Biochemist: The target is the EARLY FLOWERING 4 domain-containing protein from ginger, Zingiber officinale: MEGGSGSAGQLDGKVMQTFQKSFVQVQSILDHNRVLINEINQNHESKVPDNLSRNVGLIRELNDNIRRVVDLYADLSVSFSKSMEADSGHKRSRQQG

The starting design is a 63-residue minibinder: DDDDDDDDDDELLRKLERMIERMRELDRKLGRSISAGDGEEAMEIIRELLKLAAEVRRIARRL

Predicted complex (target, then binder):
């Protein structure tokens, strides 16, 4: 019976939960942005004014989606750093950087 | 509305697409790094993802 539940290098359960939420959201957001880029390309190639006007909204949505990705990665970075600090915080002094 | 730079927009859109694909690949790599407990690699990948995200936003503003 192979459990595989070793504790070596195990991150905090809270960090893993945050990661799983972020991973699902980031994957969904990036997949949606692929769809947006494809649509923006089609509208751009059509040269039809109505389609070009739609691109303004699509590009804004793409930009907003990336901002959400930035926020998710920033949250993950903070959570990860806190987990590493709590685990080895006795030696972990900040490295100016 | 200035589509006299049609080639420039095509290039920006291709770059945008490539950067999104790279972000998806790096995000998958990040998941593996976290699962492996490699905190140093994970932080490096996060830094790279944030850099790409900033570039994507800059390109999108030029469109």

Where do they meet?

Structural biologist: The binder's two helices lie against a helical, largely hydrophobic target surface that includes Phe19, Phe23, Leu30, Ile66, Tyr73 and Phe80, with polar Gln27, Arg34 and Arg67 alongside. Structures and outcomes alike are computed, not measured, with each mutation judged by how a model scores the interface.

Biochemist: Each step mutates the binder and is compared with the running best. What about valine 56 to methionine, in the second helix?

Structural biologist: Predicted binding is stronger, so this becomes the running best. Both side chains rest on the target's Ile66, but flexible methionine may fit it better. Elsewhere some contacts fade, while binder Met23 gains the target's Val69 and Tyr73, and binder Arg24 hydrogen-bonds to target Gln27.

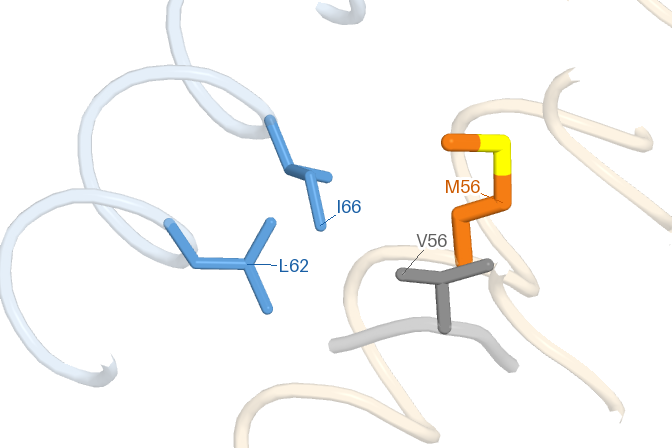
Valine 56 to methionine near Leu62 and Ile66, with the old side chain gray, the new one orange and target residues blue. The close-ups each come from a single predicted structure, whose polar contacts are dashed; the discussion ignores those that don't recur across predictions.

Biochemist: And leucine 50 to phenylalanine, in the same helix?

Structural biologist: Predicted affinity is far lower, so leucine stays. It sits against the target's Tyr73 and Ala74. With phenylalanine the model cannot place the binder reliably, leaving no contacts to explain the loss.

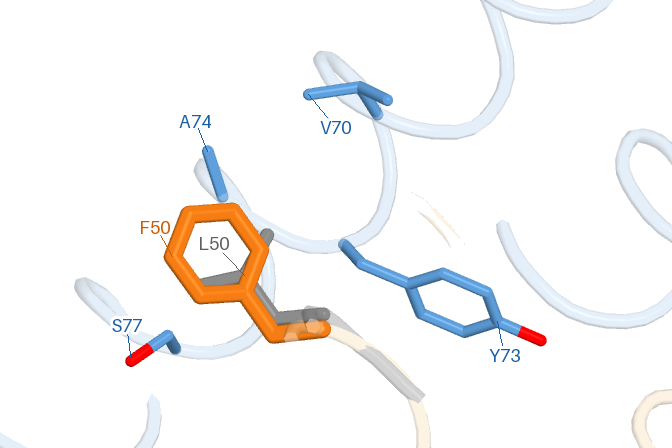
Leucine 50 to phenylalanine, with the target's Val70, Tyr73, Ala74 and Ser77.

Biochemist: What does arginine 24 to glutamate do in the first helix?

Structural biologist: It is inferior by the score and is dropped. Arginine hydrogen-bonds to the target's Gln27 and forms a salt bridge with its Asp31, though close to its positive Arg34. Glutamate pairs with Arg34 instead, but loses the hydrogen bond and faces Asp31's like charge, apparently a poor trade in this design.

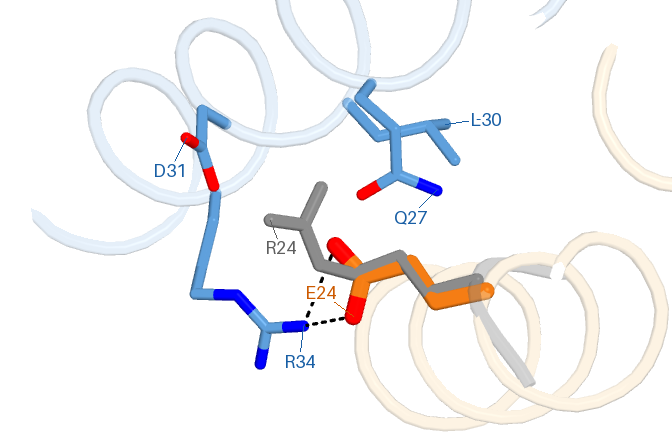
Arginine 24 to glutamate amid the target's Gln27, Leu30, Asp31 and Arg34.

Biochemist: How about aspartate 27 to arginine, one turn along?

Structural biologist: The predicted effect is strongly negative, and aspartate remains. It touches the target's Phe23 and hydrogen-bonds to its Gln27 and Tyr73. Arginine yields no dependable complex, perhaps because a long, positive side chain cannot accept those bonds.

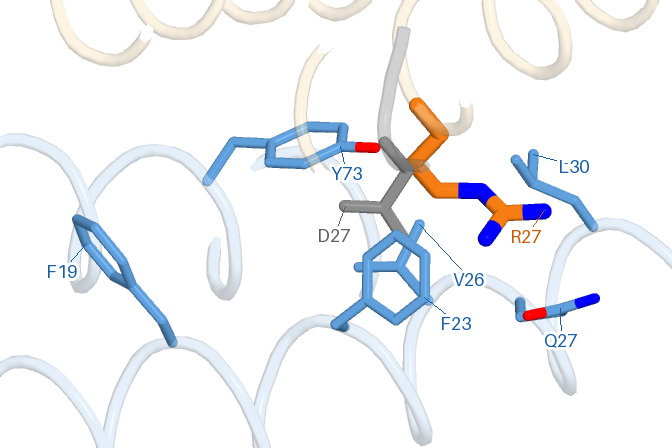
Aspartate 27 to arginine, near the target's Phe23, Gln27 and Tyr73.

Biochemist: Suppose glycine 31 goes to phenylalanine and glutamate 40 to arginine?

Structural biologist: Predicted binding is weaker, and the pair is set aside. The new ring, in the first helix, lies on the target's Phe19, which glycine only grazes. Position 40, in the second, has no lasting contact either way. Binder Arg24 loses its bond to target Gln27, but neither mutation can be blamed individually.

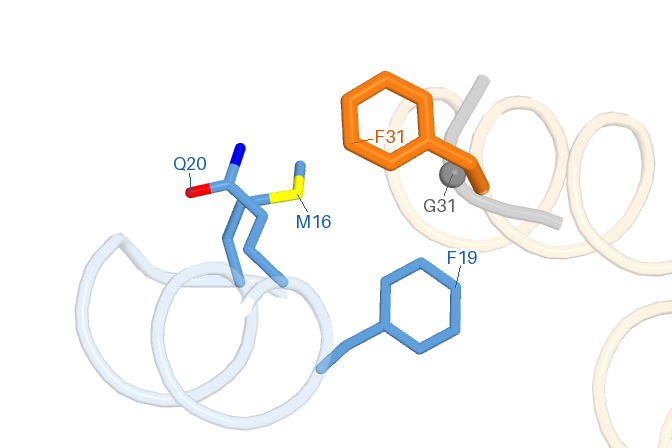
Glycine 31 to phenylalanine beside the target's Met16, Phe19 and Gln20.

Biochemist: What about isoleucine 20 to threonine, methionine 23 to aspartate, glycine 31 to phenylalanine and arginine 57 to leucine?

Structural biologist: The set is superior by the score, and all four carry forward. Thr20 keeps the target's Leu30 but gives up its Asn33. Asp23 trades contact with target Val69 for a hydrogen bond to target Tyr73, and Phe31 covers target Phe19. Leu57 stays on the target's Ile66 while removing a positive charge beside its Arg67. Any of these could contribute.

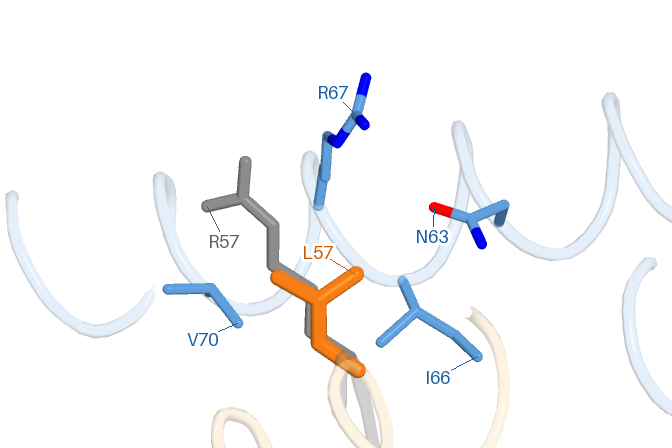
Arginine 57 to leucine, with the target's Asn63, Ile66, Arg67 and Val70.

Biochemist: Then aspartate 23 to tyrosine, phenylalanine 31 to tyrosine and alanine 53 to valine?

Structural biologist: Predicted affinity falls sharply, and none is kept. Binder Asp23 and Ala53 both touch the target's Tyr73, and binder Phe31 meets its Phe19. Every replacement is larger, so crowding is possible, but the modelled placement is too uncertain to show it.

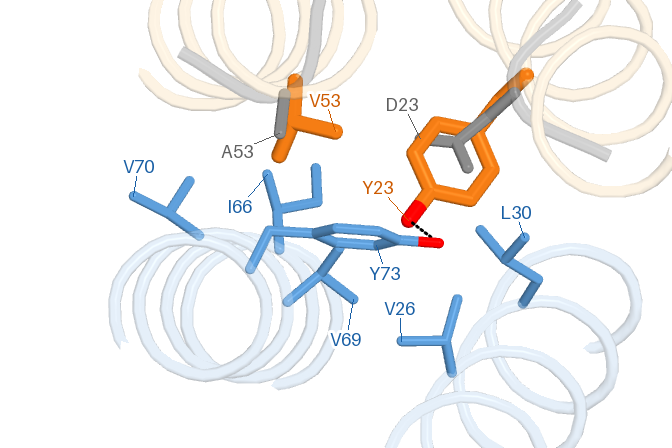
Aspartate 23 to tyrosine and alanine 53 to valine, around the target's Leu30, Val70 and Tyr73.

Biochemist: And phenylalanine 31 to threonine, isoleucine 34 to proline and glycine 39 to alanine?

Structural biologist: They are far inferior by the score, with no convincing complex, and are discarded. Binder Phe31 and Ile34 cover the target's Phe19, while Gly39 only brushes its Phe80 and Met84. Threonine offers less hydrophobic surface and proline can disrupt a helix, so either might hurt.

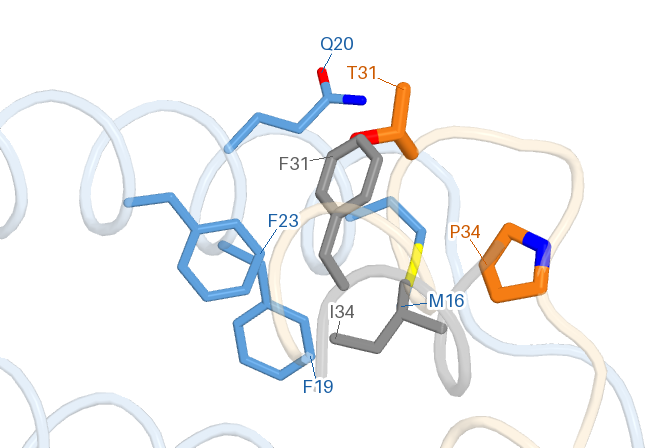
Isoleucine 34 to proline and phenylalanine 31 to threonine, by the target's Met16, Phe19 and Phe23.

Biochemist: What happens with aspartate 23 to glutamate and aspartate 27 to glutamate?

Structural biologist: The predicted effect is negative, so both aspartates stay. The glutamates still hydrogen-bond to the target's Tyr73, but Glu27 loses the bond to its Gln27 while reaching its Val26. Charge is unchanged, which suggests that length matters in at least one position.

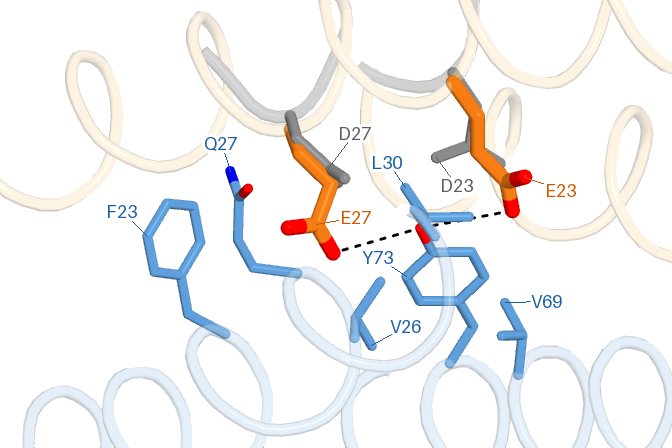
Aspartates 23 and 27 to glutamate, with the target's Val26, Gln27 and Tyr73.

Biochemist: Take aspartate 27 to phenylalanine, phenylalanine 31 to methionine, leucine 50 to tryptophan and leucine 63 to isoleucine.

Structural biologist: Predicted affinity is lower, and the running best stands. Met31 adds the target's Gln20, Trp50 adds its Ser77, and terminal Ile63 keeps its Ile59. Phe27 lies against target Ser22, Phe23 and Tyr73 but cannot make aspartate's hydrogen bonds, a loss the extra packing may not repay.

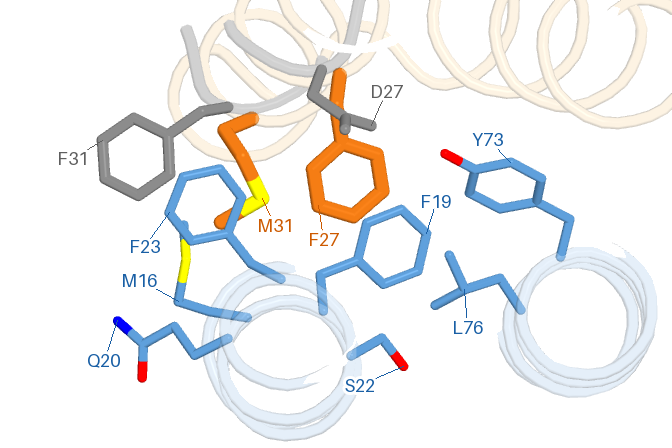
Aspartate 27 to phenylalanine and phenylalanine 31 to methionine, near the target's Phe19, Gln20, Phe23 and Tyr73.

Biochemist: How about leucine 50 to isoleucine, methionine 56 to glutamate and alanine 60 to glutamine?

Structural biologist: Predicted binding is much weaker, and none survives. Leu50 normally meets the target's Tyr73, Met56 its Ile66, and Ala60's backbone hydrogen-bonds to its Asn63. A charge against Ile66 is a plausible cost, though no reliable structure emerges to check.

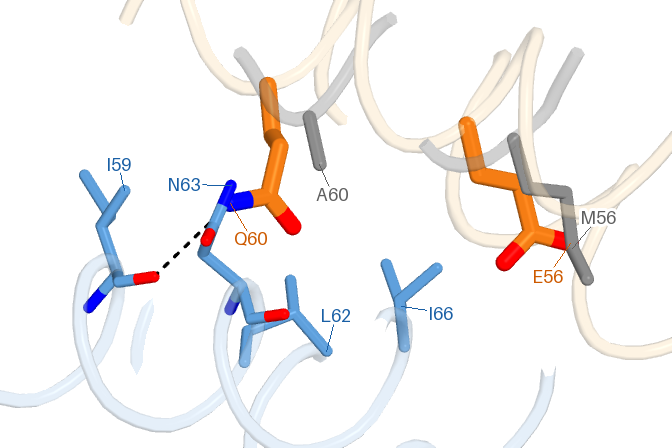
Alanine 60 to glutamine and methionine 56 to glutamate, beside the target's Asn63 and Ile66.

Biochemist: And phenylalanine 31 to methionine, leucine 49 to asparagine, arginine 61 to aspartate and leucine 63 to asparagine?

Structural biologist: The score puts this far below the running best, so it is dropped. Besides replacing the ring on target Phe19 and reversing a charge near target Arg67, it makes polar the leucines touching the target's Tyr73 and Ile59. That may explain why the binder finds no settled position.

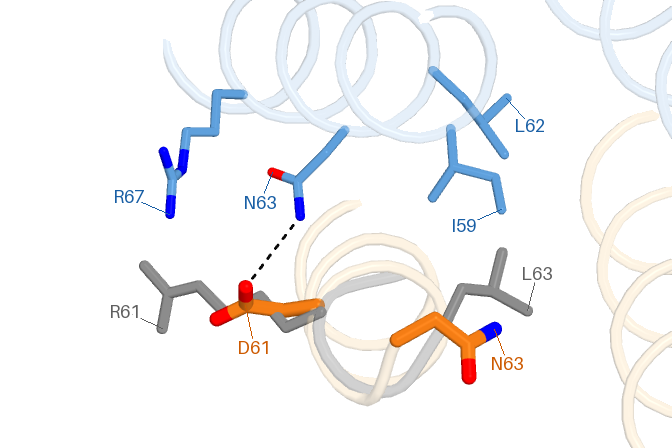
Arginine 61 to aspartate and leucine 63 to asparagine, near the target's Ile59, Asn63 and Arg67.

Biochemist: What of aspartate 23 to isoleucine, aspartate 27 to isoleucine, leucine 30 to methionine and glycine 39 to isoleucine?

Structural biologist: The predicted effect is heavily negative, and all are abandoned. Binder Leu30 normally touches the target's Phe19, and Gly39 skims its Phe80. The docking becomes uncertain, so the cause is unclear, but isoleucines cannot replace the aspartates' hydrogen bonds to target Tyr73.

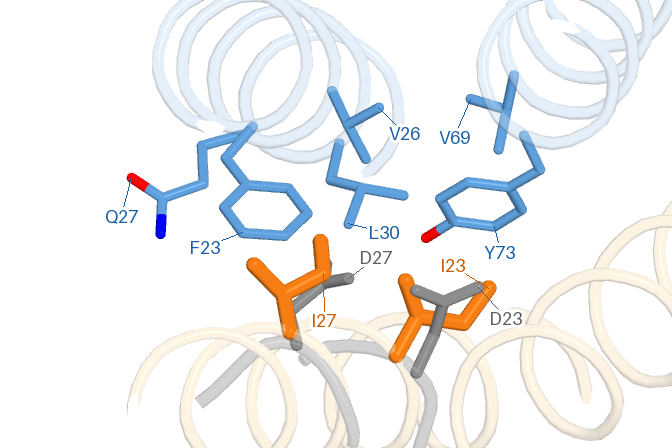
Aspartates 23 and 27 to isoleucine, with the target's Phe23, Gln27, Leu30 and Tyr73.

Biochemist: What about aspartate 23 to arginine alone?

Structural biologist: Predicted affinity is much lower, so aspartate stays. Arginine still touches the target's Leu30 and Tyr73, but without the hydrogen bond to Tyr73. Binder Asp27 also loses target Gln27, and binder Ala53 slips off Tyr73, suggesting that the long, positive side chain unsettles its neighbors.

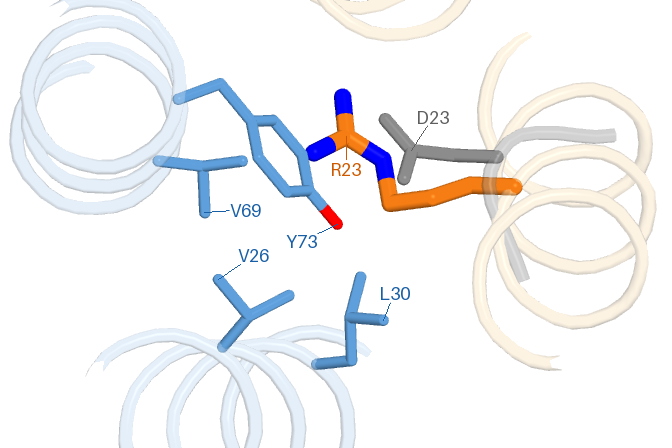
Aspartate 23 to arginine among the target's Val26, Leu30, Val69 and Tyr73.

Biochemist: And methionine 43 to serine with leucine 49 to tyrosine, both in the second helix?

Structural biologist: The pair is greatly inferior by the score and is not retained. Met43 rests on the target's Phe80 and Leu49 on its Tyr73. Serine may leave a gap, or tyrosine may crowd, but without a credible complex these remain guesses.

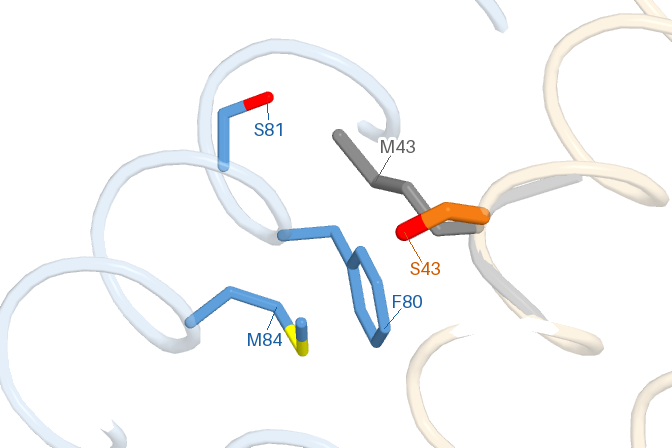
Methionine 43 to serine, near the target's Phe80, Ser81 and Met84.

Biochemist: Consider aspartate 10 to arginine, arginine 24 to glutamate and arginine 61 to glutamine.

Structural biologist: The predicted effect is positive, making this the running best. Arg10, early in the first helix, just reaches the target's negative Glu45. Gln61 removes a like charge near target Arg67 and makes a backbone hydrogen bond to target Asn63. Glu24 touches the target's Leu30 and ends the repulsion with its Arg34, but opposes its Asp31. That mutation scores lower alone in the earlier design, so its partners or the changed background may make the difference.

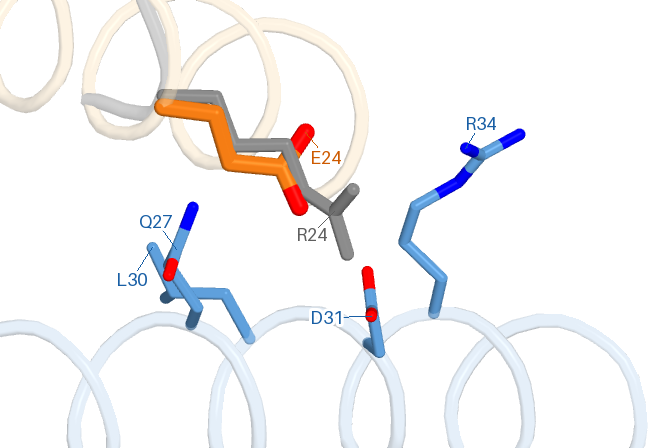
Arginine 24 to glutamate, with the target's Gln27, Leu30, Asp31 and Arg34.

Biochemist: Then arginine 10 to glutamate and leucine 63 to histidine?

Structural biologist: Predicted binding weakens greatly, and neither is kept. Glu10 loses arginine's faint contact with the target's Asn41 and Glu45, perhaps through repulsion. His63 scarcely reaches the target's Ile59, where leucine sits snugly. Either end of the binder could be responsible.

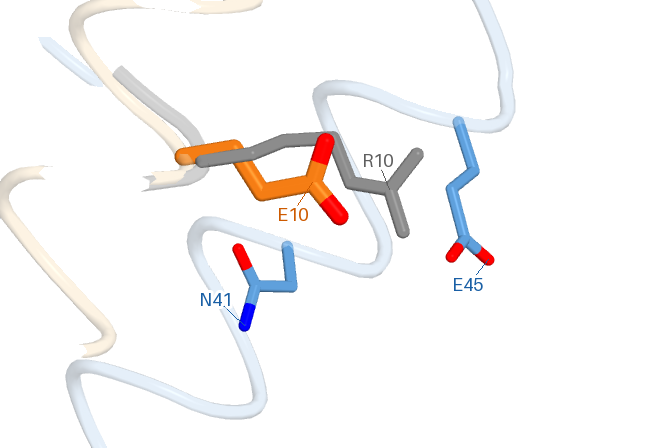
Arginine 10 to glutamate beside the target's Asn41 and Glu45.

Biochemist: What about aspartate 6 to isoleucine and glutamate 11 to alanine?

Structural biologist: Predicted affinity is essentially unchanged, so the running best holds. Neither original residue, near the start of the first helix, contacts the target steadily. Ala11 doesn't either, and Ile6 picks up the target's His44 without evident benefit.

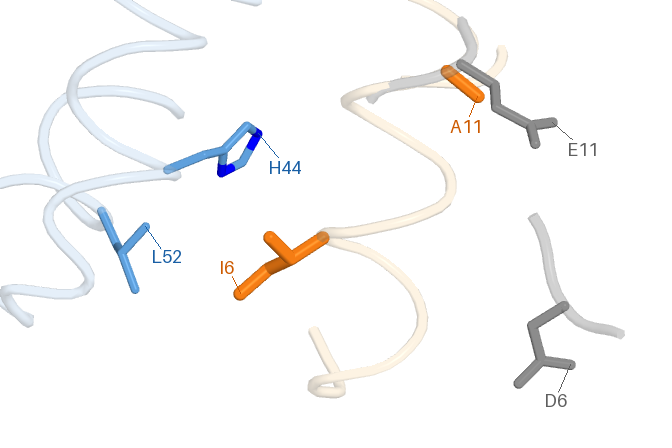
Aspartate 6 to isoleucine and glutamate 11 to alanine near the target's His44 and Leu52, with the old binder overlaid on the new pose.

Biochemist: And isoleucine 34 to valine with methionine 43 to leucine?

Structural biologist: Predicted binding is stronger, and both are adopted. The smaller Val34 keeps the target's Met16, Phe19 and Phe80. Leu43 keeps target Phe80 and adds Ser77 and Met84, while binder Leu50 gains target Val70. A closer hydrophobic fit seems likely, though the credit cannot be divided.

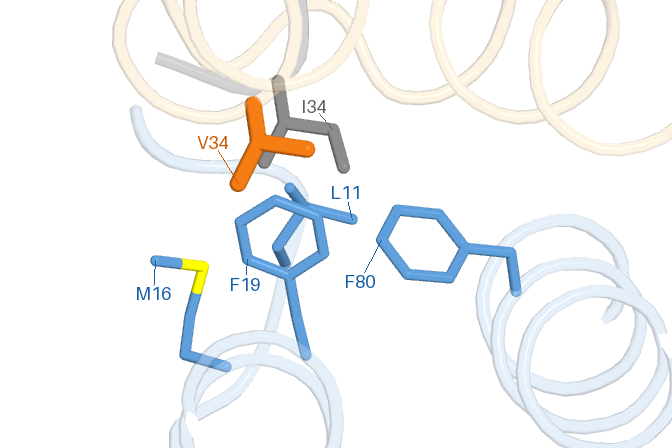
Isoleucine 34 to valine, with the target's Leu11, Met16, Phe19 and Phe80.

Biochemist: Which design is best overall?

Structural biologist: That one, with a confidently modelled interface and far higher predicted affinity than the start: DDDDDDDDDRELLRKLERMTERDEELDRKLFRSVSAGDGEEALEIIRELLKLAAEMLRIAQRL

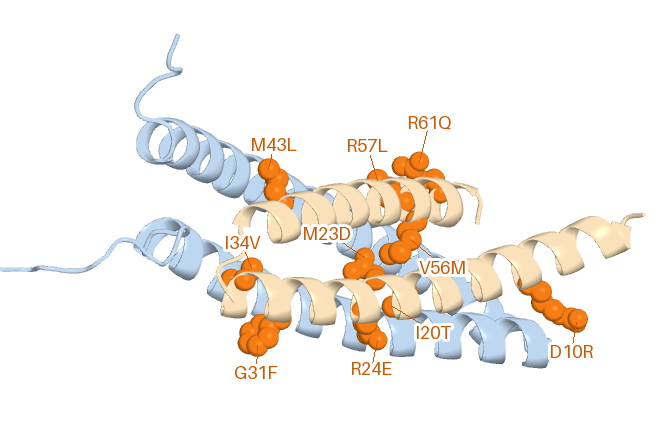
The whole final complex, target pale blue and binder pale orange, with side chains that differ from the start as orange spheres.

Biochemist: So what does this target want from a binder?

Structural biologist: The predictions favor short acidic side chains at binder positions 23 and 27, both hydrogen-bonding to the target's Tyr73, and Asp27 also to its Gln27. Around them they favor hydrophobic packing: Leu30, Phe31 and Val34 on target Phe19, Leu43 and Ile46 on target Phe80, Leu49, Leu50 and Ala53 around target Tyr73, Met56 and Leu57 on target Ile66, and Leu63 on target Ile59.

At the edges, the best model pairs binder Arg10 with target Glu45 and binder Glu21 and Glu24 with target Arg34, and leaves positions 57 and 61 uncharged near target Arg67. Most of these choices arrive in groups, so their individual worth is uncertain.

The clearest things to avoid are arginine at 23 or 27 and phenylalanine at 50. More tentatively, the predictions disfavor lengthening both aspartates, trading them for hydrophobic residues, or putting polar side chains at the hydrophobic contacts.